# A nanobody against an N-acetyltransferase from Ureibacillus thermophilus

A single helical glutamate, ringed by nanobody side chains, was the landmark of this site on an N-acetyltransferase from Ureibacillus thermophilus. All structures and effects on binding described here came from computation, and none was measured in an experiment.

Target sequence: MFLGCMTMNKEVIVKINRLMLESMTDDEIRTLIMNASDLELKNAYSEMLDSCMNDVVNRVWYSPWKVVLGSSKEQIGSIGFKGTPINRSVKIGYNIDSPYEGNGYATEDGKGLIEWAFAQQDVLFIEAETAADNAASMRILEKLEFKPNGTREEGLRFIKEKIK

Starting nanobody: EVQLVESGGGLVQAGGSLGLSCSASGLTFSSRSMGWYRQAPGKQREFVARINTRGTTKYADTVKGRFTISRDNAKNTVYLQMNSLKPEDTAVYYCSSSGWLSNPYWGQGTLVTVSS

This is the structural model for those sequences.
């Protein structure tokens, strides 16, 4: 039946030196849901999947992205956006699995995702947040040339503006 | 330290109303989805309602039309307004928080008892 072929999800791949950033398919997100043991985490992944399915044109802004080593094809972390652009701004999130920390991967994948995001229509600002006591995260944001954008009781906010 | 503190639980007659609140500290509230879950004695914890950072809500079928989740980012607080309460709504209600691909947090719960 042609319906199976017509329901293929759009996937985005960004290649950066030794890394590939790959938006997750609906089936990959379903696997995250199935494997999550915490009920809130399971429902958070379900929310991502629902957003992807209900707004297919914008799925890249809702889905997690895999961070994959080009050499081994091993997933070493996750990166992505926290929703569609609002007021020409998107928020990013990232995570590198602990065996791979300290190799510059978070800076490298962050740079690639930022460049991709600024190439999209209607994105002028990228925002990030981190805990006040997370020096590693602050160092990554500094290397990615984010600037401070305020302090909340719960953490620090950062912003990067698109350069013309 | 992250803390989620529920309040507003108590005893209410069937058909009545009760408002719960959950105050958050130690996290960036405006960047997190917030939820309510409940656990009746001897049963598994179940989903009640969720509100994301954009204000979009989702409800369990058993509470749709009776319960309303809302949030006030200025007060770092999420609310659950419960109307038309039934004895089956008796449970400990838990506040929850999730960020993007980050560890979820849970409150300690507040008891709601609906008497017939």
């Amino acid at each position: 039946m042609f319906l199976g072929c017509m329901t293929m999800n759009k996937e985005v791949i960004v290649k950066i030196n030794r890394l590939m950033l790959e938006s997750m398919t609906d089936d990959e997100i379903r696997t995250l849901i199935m494997n999550a043991s915490d009920l809130e985490l399971k429902n958070a992944y379900s929310e991502m999947l629902d957003s992807c399915m209900n707004d297919v044109v914008n799925r890249v802004w809702y889905s997690p992205w895999k961070v994959v080593l080009g050499s081994s094809k091993e997933q070493i972390g996750s990166i992505g956006f926290k929703g569609t652009p609002i007021n020409r701004s998107v928020k990013i999130g990232y995570n590198i699995d602990s065996p791979y920390e300290g190799n510059g991967y978070a800076t490298e994948d962050g740079k690639g995702l930022i460049e991709w995001a600024f190439a999209q229509q209607d994105v002028l600002f990228i925002e990030a947040e981190t805990a006040a006591d997370n020096a590693a995260s602050m160092r990554i944001l500094e290397k990615l040339e984010f600037k401070p954008n305020g302090t909340r009781e719960e953490g620090l906010r950062f912003i990067k503006e698109k350069i013309k | 330290e992250v803390q989620l503190v529920e309040s507003g639980g108590g005893l209410v007659q069937a058909g009545g109303s009760l408002g719960l609140s959950c105050s958050a500290s130690g996290l960036t509230f405006s960047s997190r989805s917030m939820g309510w879950y409940r656990q009746a004695p001897g049963k598994q914890r179940e989903f009640v309602a969720r509100i994301n950072t954009r204000g979009t809500t989702k409800y369990a079928d058993t509470v749709k039309g009776r319960f309303t989740i809302s949030r006030d980012n200025a007060k770092n607080t999420v609310y659950l307004q419960m109307n038309s309460l039934k004895p089956e709504d008796t449970a400990v209600y838990y506040c929850s928080s999730s960020g993007w691909l980050s560890n979820p947090y849970w409150g300690q719960g507040t008891l709601v008892t609906v008497s017939s």

Residues are numbered sequentially along each chain, without an antibody numbering scheme. The glutamate was the target's Glu40, which hydrogen-bonded to the nanobody's Tyr37, Ser96 and Ser98 and formed a salt bridge with its Arg50. In CDR3, Trp100 and Leu101 lay against the target's Met48 and Pro64, while CDR1 faced the target's Glu129 and Arg157. Each round altered the parent, meaning the best design up to that point.

## Round 1: S30R+S31T+P104D

Together, S30R+S31T+P104D sharply lowered predicted affinity. In the parent, Ser30 and Ser31 of CDR1 hydrogen-bonded to the target's Arg157 and Glu129, respectively, and Pro104 of CDR3 rested against its Asp38 and Glu40. The variant could not be placed reliably on the target. An arginine near Arg157 and an aspartate near two carboxylates both risked repulsion, but no single substitution could be blamed.

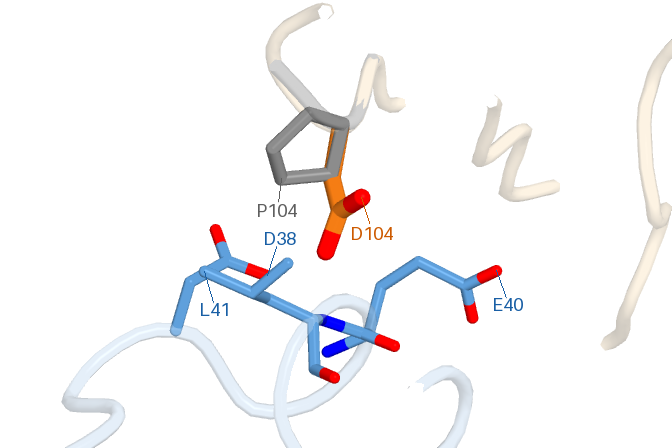
P104D is overlaid on the parent's pose near target Asp38, Glu40 and Leu41, with the old side chain gray, the new one orange and target residues blue. In every panel, a dashed line is a polar contact in that particular model; the text counts only contacts that most of the models share.

## Round 2: S98W

S98W, in CDR3, was predicted to diminish binding severely. The serine had fitted against the target's Glu40 and hydrogen-bonded to it, whereas the tryptophan variant had no dependable binding mode. The large, rigid indole probably could not fit so close to the target helix.

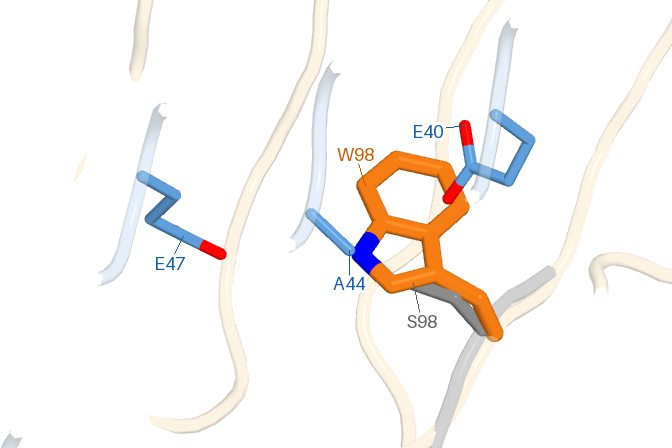
S98W is superimposed on the parent's pose beside target Glu40, Ala44 and Glu47.

## Round 3: N52Y

With N52Y in CDR2, the modelled interface deteriorated drastically. Asn52 had donated a hydrogen bond to the target's Glu47, and no convincing complex emerged once it was replaced. Tyrosine can also donate a hydrogen bond, but its hydroxyl lies much farther from the backbone and may have overshot a partner within easy reach of the short amide.

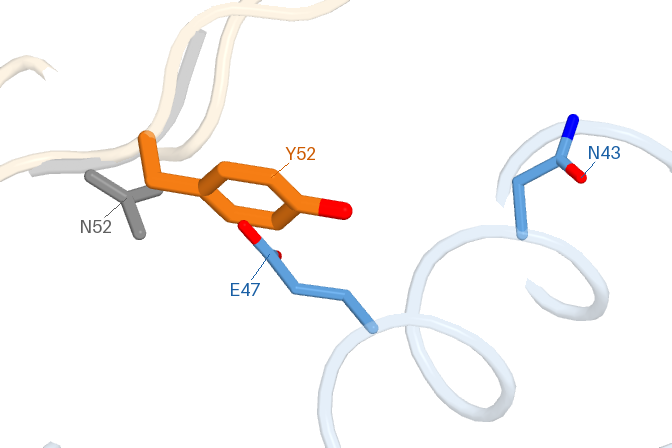
N52Y is shown on the parent's pose with target Asn43 and Glu47.

## Round 4: S31D

Predicted affinity was higher with S31D, and this variant became the parent. The CDR1 serine had hydrogen-bonded to the target's Glu129; the aspartate instead lay against Lys91 and formed a salt bridge with it. Elsewhere in the loop, Arg32 paired with target Glu129, Thr28 met target Arg157, and Gly26 made a backbone hydrogen bond to target Ala132.

The new charge pairs plausibly outweighed some losses in CDR2, where Arg50 left the target's Ala44 and Arg54 let go of its Thr84 and Ile86.

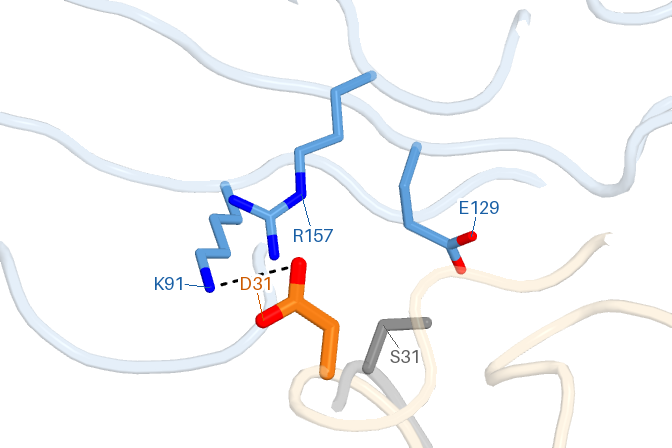
S31D is shown with target Lys91, Glu129 and Arg157.

## Round 5: G26R

G26R was expected to enhance affinity and was carried forward. The CDR1 glycine's backbone bond to target Ala132 disappeared, and the arginine only grazed target Glu154. Thr28 moved from the target's Arg157 to its Gly155, while Asp31 gained a salt bridge to target Lys82, although it also came close to the like-charged Glu129. The Ser30 bond to target Arg157 and the Arg32 bridge to target Glu129 were lost.

These mixed changes offered no clear explanation. A positive charge near Glu154 may have helped, as may the reshaping of a loop that had lost a flexible glycine.

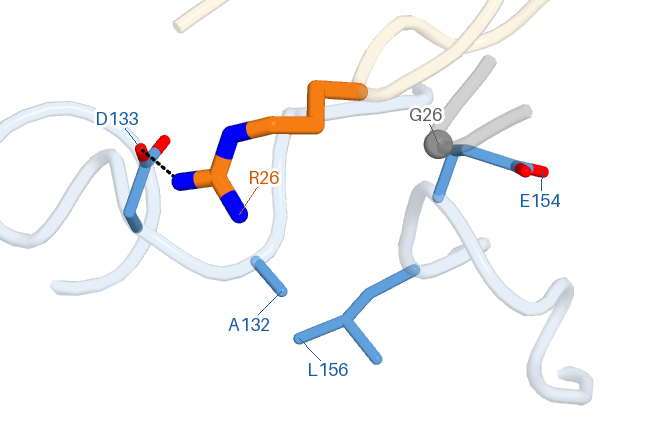
G26R is shown with target Ala132, Asp133, Glu154 and Leu156.

## Round 6: D31M

Predicted binding was greatly reduced by D31M. Methionine gave up the aspartate's salt bridge to target Lys82 and spread across Lys91, Glu127, Ala128 and Glu129. The nanobody shifted, so that its Trp100 lost contact with target Ser78 and the Phe81 backbone, and its Leu101 parted from target Met48.

Removing the acid beside Glu129 was evidently not enough to compensate. The carboxylate at position 31 probably helped hold the nanobody in register, which nonpolar packing on a charged surface could not do.

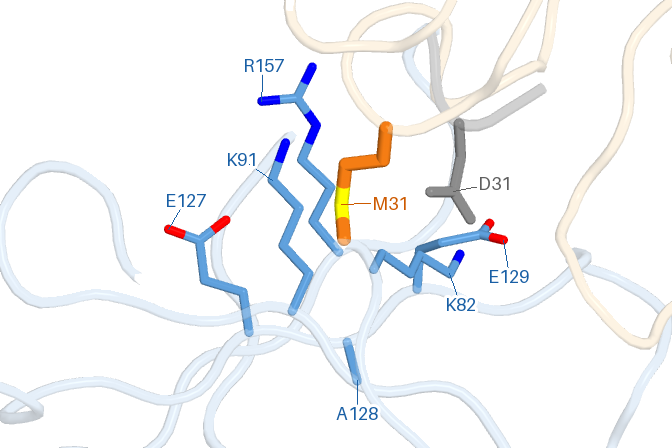
D31M is shown among target Lys82, Lys91, Glu127, Ala128, Glu129 and Arg157.

## Round 7: S30R

On its own, S30R lowered predicted affinity. Ser30 had by now only a faint contact with the target's Glu129. The arginine reached a salt bridge with target Glu154 but sat close to the positively charged Arg157. Thr28 gained contacts with both of those residues and Arg32 recovered its bridge to Glu129, yet Asp31 lost its bridge to target Lys82. Repulsion and the displacement of Asp31 may have cost more than the new pairs supplied.

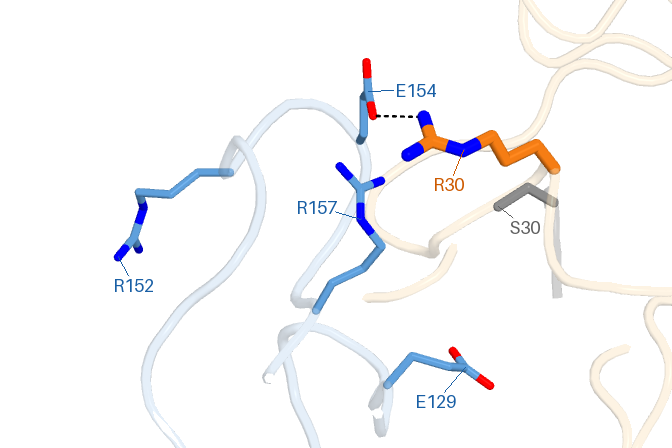
S30R is shown with target Glu129, Arg152, Glu154 and Arg157.

## Round 8: L27H+S30N+R32H

The modelled interface improved with L27H+S30N+R32H, all in CDR1, and the triple variant became the parent. His27 merely brushed the target's Glu154, as leucine had. Asn30 lightly touched target Arg152 and Arg157, where serine had skimmed Glu129. Neither arginine nor histidine at position 32 had a lasting partner.

Thr28 lost its contact with target Gly155, and Trp100 its hydrogen bond to the target's Phe81 backbone. The contacts therefore did not account for the gain, nor could it be assigned to any one substitution.

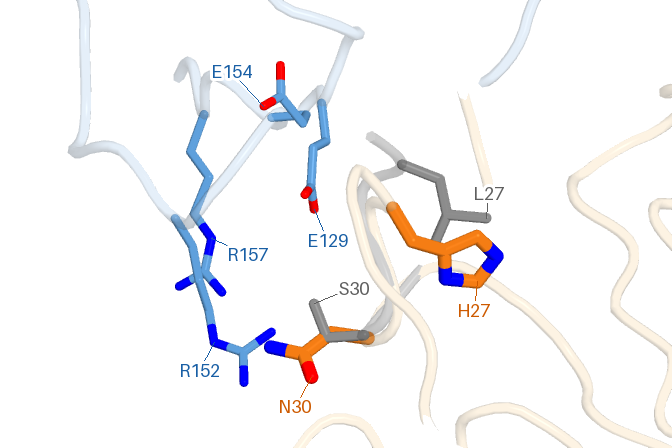
S30N and L27H are shown with target Glu129, Arg152, Glu154 and Arg157.

## Round 9: N30Y

N30Y left predicted binding essentially unchanged, so Asn30 stayed. Where the asparagine had hardly engaged the target, tyrosine hydrogen-bonded to Glu129 and Arg157 and lay against both, as well as Glu154. Position 30 thus had room for a large neutral side chain, but more contact brought no benefit. The cost of stripping water from charged groups may have offset the new bonds.

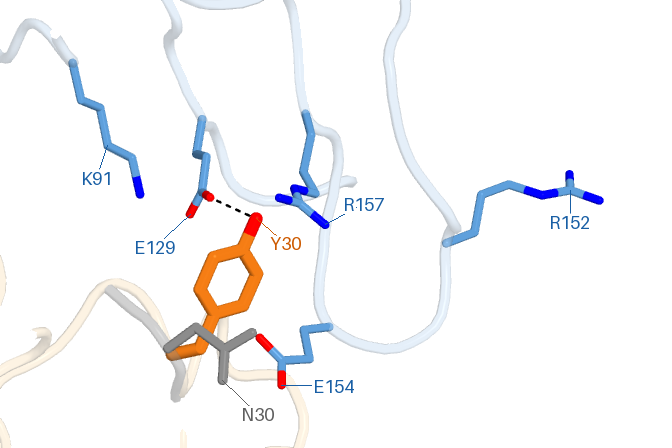
N30Y is shown with target Lys91, Glu129, Arg152, Glu154 and Arg157.

## Round 10: R54S+S98H+P104N

The combination R54S+S98H+P104N was expected to reduce affinity steeply. In the parent, Arg54 of CDR2 had regained its hold on the target loop around Thr84. In CDR3, Ser98 bonded to target Glu40, and Pro104 covered Asp38, Glu40 and Leu41. The variant had no credible pose. A shortened CDR2 side chain, a ring crowding Glu40 and the loss of proline's rigidity could each have contributed.

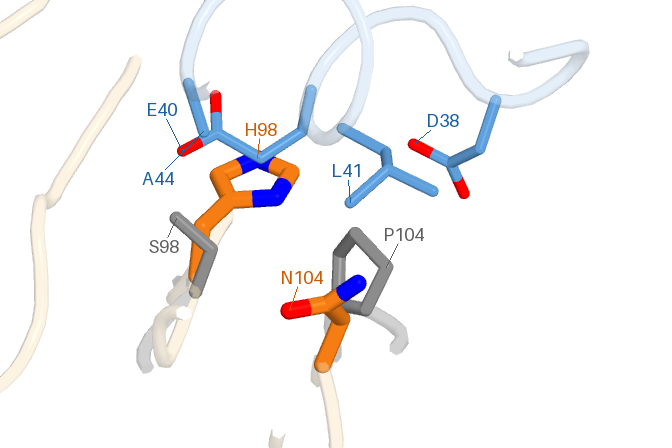
P104N and S98H are overlaid on the parent's pose near target Asp38, Glu40, Leu41 and Ala44.

## Round 11: S96Y

Predicted affinity was far lower with S96Y. Ser96, at the base of CDR3, had sat against the target's Glu40 and hydrogen-bonded to it. Tyrosine retained a hydroxyl, but the complex could no longer be modelled with confidence, which suggested that there was no space for the intervening ring.

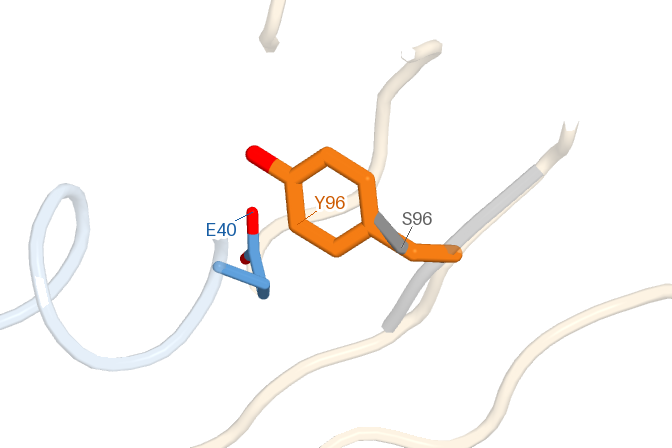
S96Y is superimposed on the parent's pose beside target Glu40.

## Round 12: R54N

R54N was predicted to diminish binding. The CDR2 arginine had stretched along the target's Gly83 and Ile86 and hydrogen-bonded to Thr84, including its backbone. Asparagine made no persistent contact with the target. Although polar, it was probably too short to reach this loop, and the substitution isolated a contribution from Arg54 that round 10 could not.

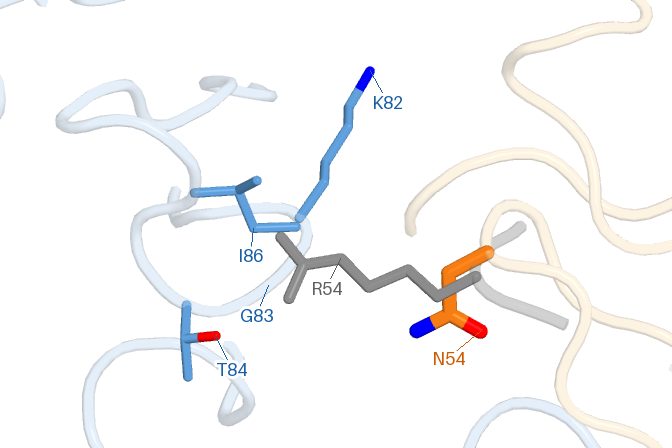
R54N is shown with target Lys82, Gly83, Thr84 and Ile86.

## Round 13: R50Y+R54Q+W100E

The modelled interface deteriorated severely with R50Y+R54Q+W100E. In CDR2, Arg50 had bridged the target's Glu40 and Glu47, and Arg54 had held the Thr84 loop. In CDR3, Trp100 had nestled among target Met48, Ser78, Ile79, Gly80, Lys82, Gly93 and Tyr94.

No reliable complex was obtained. Removing the charge between two glutamates and putting a carboxylate where an indole had packed were both plausible causes, as was shortening residue 54, but their effects could not be separated.

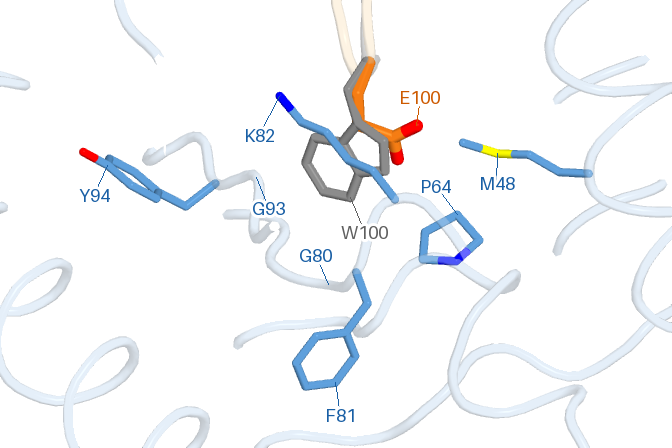
W100E is shown on the parent's pose among target Met48, Pro64, Gly80, Phe81, Lys82, Gly93 and Tyr94.

## Round 14: S33E

S33E caused a large fall in predicted affinity. Ser33 of CDR1 had made only glancing contact with the target's Glu40 and Glu47, yet the variant found no well-defined pose. A longer, negative side chain would probably have been forced close to both carboxylates. Even a residue with little contact of its own could be constrained by the charges around it.

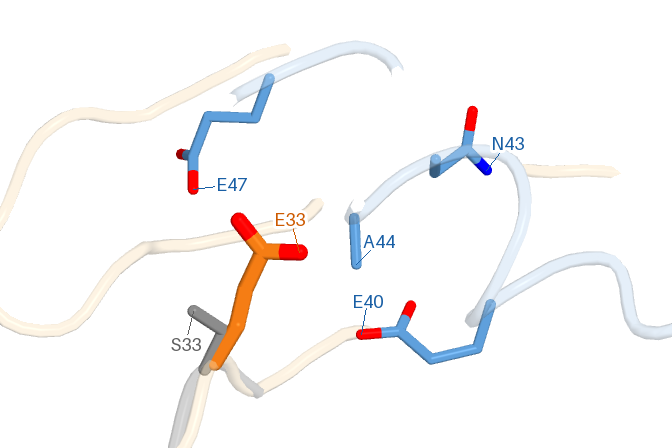
S33E is overlaid on the parent's pose with target Glu40, Asn43, Ala44 and Glu47.

## Round 15: S98I

Predicted binding was about the same with S98I, and the parent was retained. Isoleucine exchanged the serine's hydrogen bond to target Glu40 for packing against Glu40, Leu41 and Ala44. The backbone of Leu101 gained a hydrogen bond to target Asn95, while Arg50 lost packing on Glu40 and Ala44, and Pro104 on Leu41.

The hydroxyl at position 98 was therefore replaceable. The earlier losses with tryptophan, and with histidine in combination, more likely reflected a poor fit for rings than the missing hydrogen bond alone.

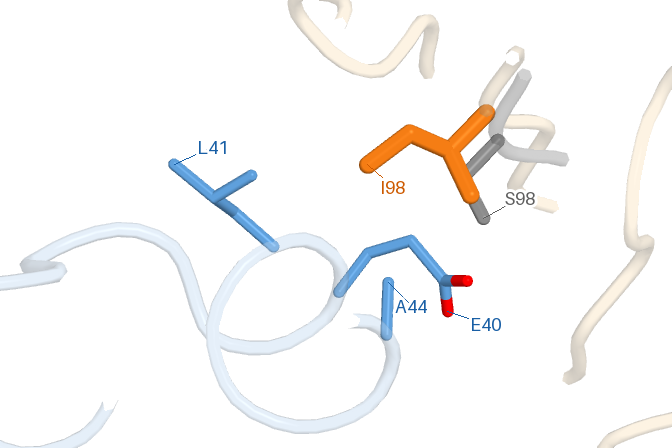
S98I is shown with target Glu40, Leu41 and Ala44.

## The resulting design

The best design was the round 8 variant, which carried G26R+L27H+S30N+S31D+R32H, all in CDR1. Its predicted affinity was far higher than that of the starting nanobody, and its interface was modelled with confidence.

Final nanobody: EVQLVESGGGLVQAGGSLGLSCSASRHTFNDHSMGWYRQAPGKQREFVARINTRGTTKYADTVKGRFTISRDNAKNTVYLQMNSLKPEDTAVYYCSSSGWLSNPYWGQGTLVTVSS

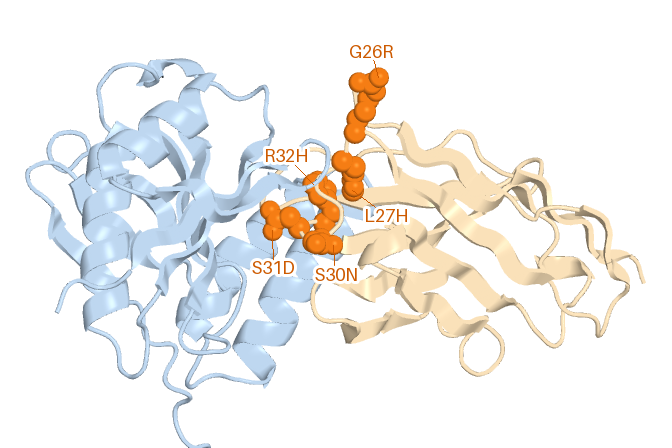
The whole final complex is shown with the target pale blue, the nanobody pale orange and the side chains that differ from the start as orange spheres.

## What the target wants from a binder

At the acidic helix, the predictions favored compact partners: serine at nanobody position 96 and serine or isoleucine at 98 beside target Glu40, and asparagine at 52 for target Glu47. Arg50 bridged both glutamates, and Trp100 supplied broad packing near target Met48 and Gly80, although neither was tested alone. Tyr37, Leu101, Pro104 and Trp106 of the nanobody completed this core. Position 54 favored arginine, long enough to reach the target's Thr84 loop.

In CDR1, the predictions favored aspartate at 31, paired with target Lys82 and Lys91, and arginine over glycine at 26, near target Glu154. Position 30 accepted neutral side chains of varied size, while the histidines at 27 and 32 were supported only as part of a group.

The predictions argued against large aromatic rings at 52, 96 and 98, an acid at 33, arginine at 30, methionine at 31 and a short side chain at 54. Added contacts were expected to help little when they displaced the existing charge pairs.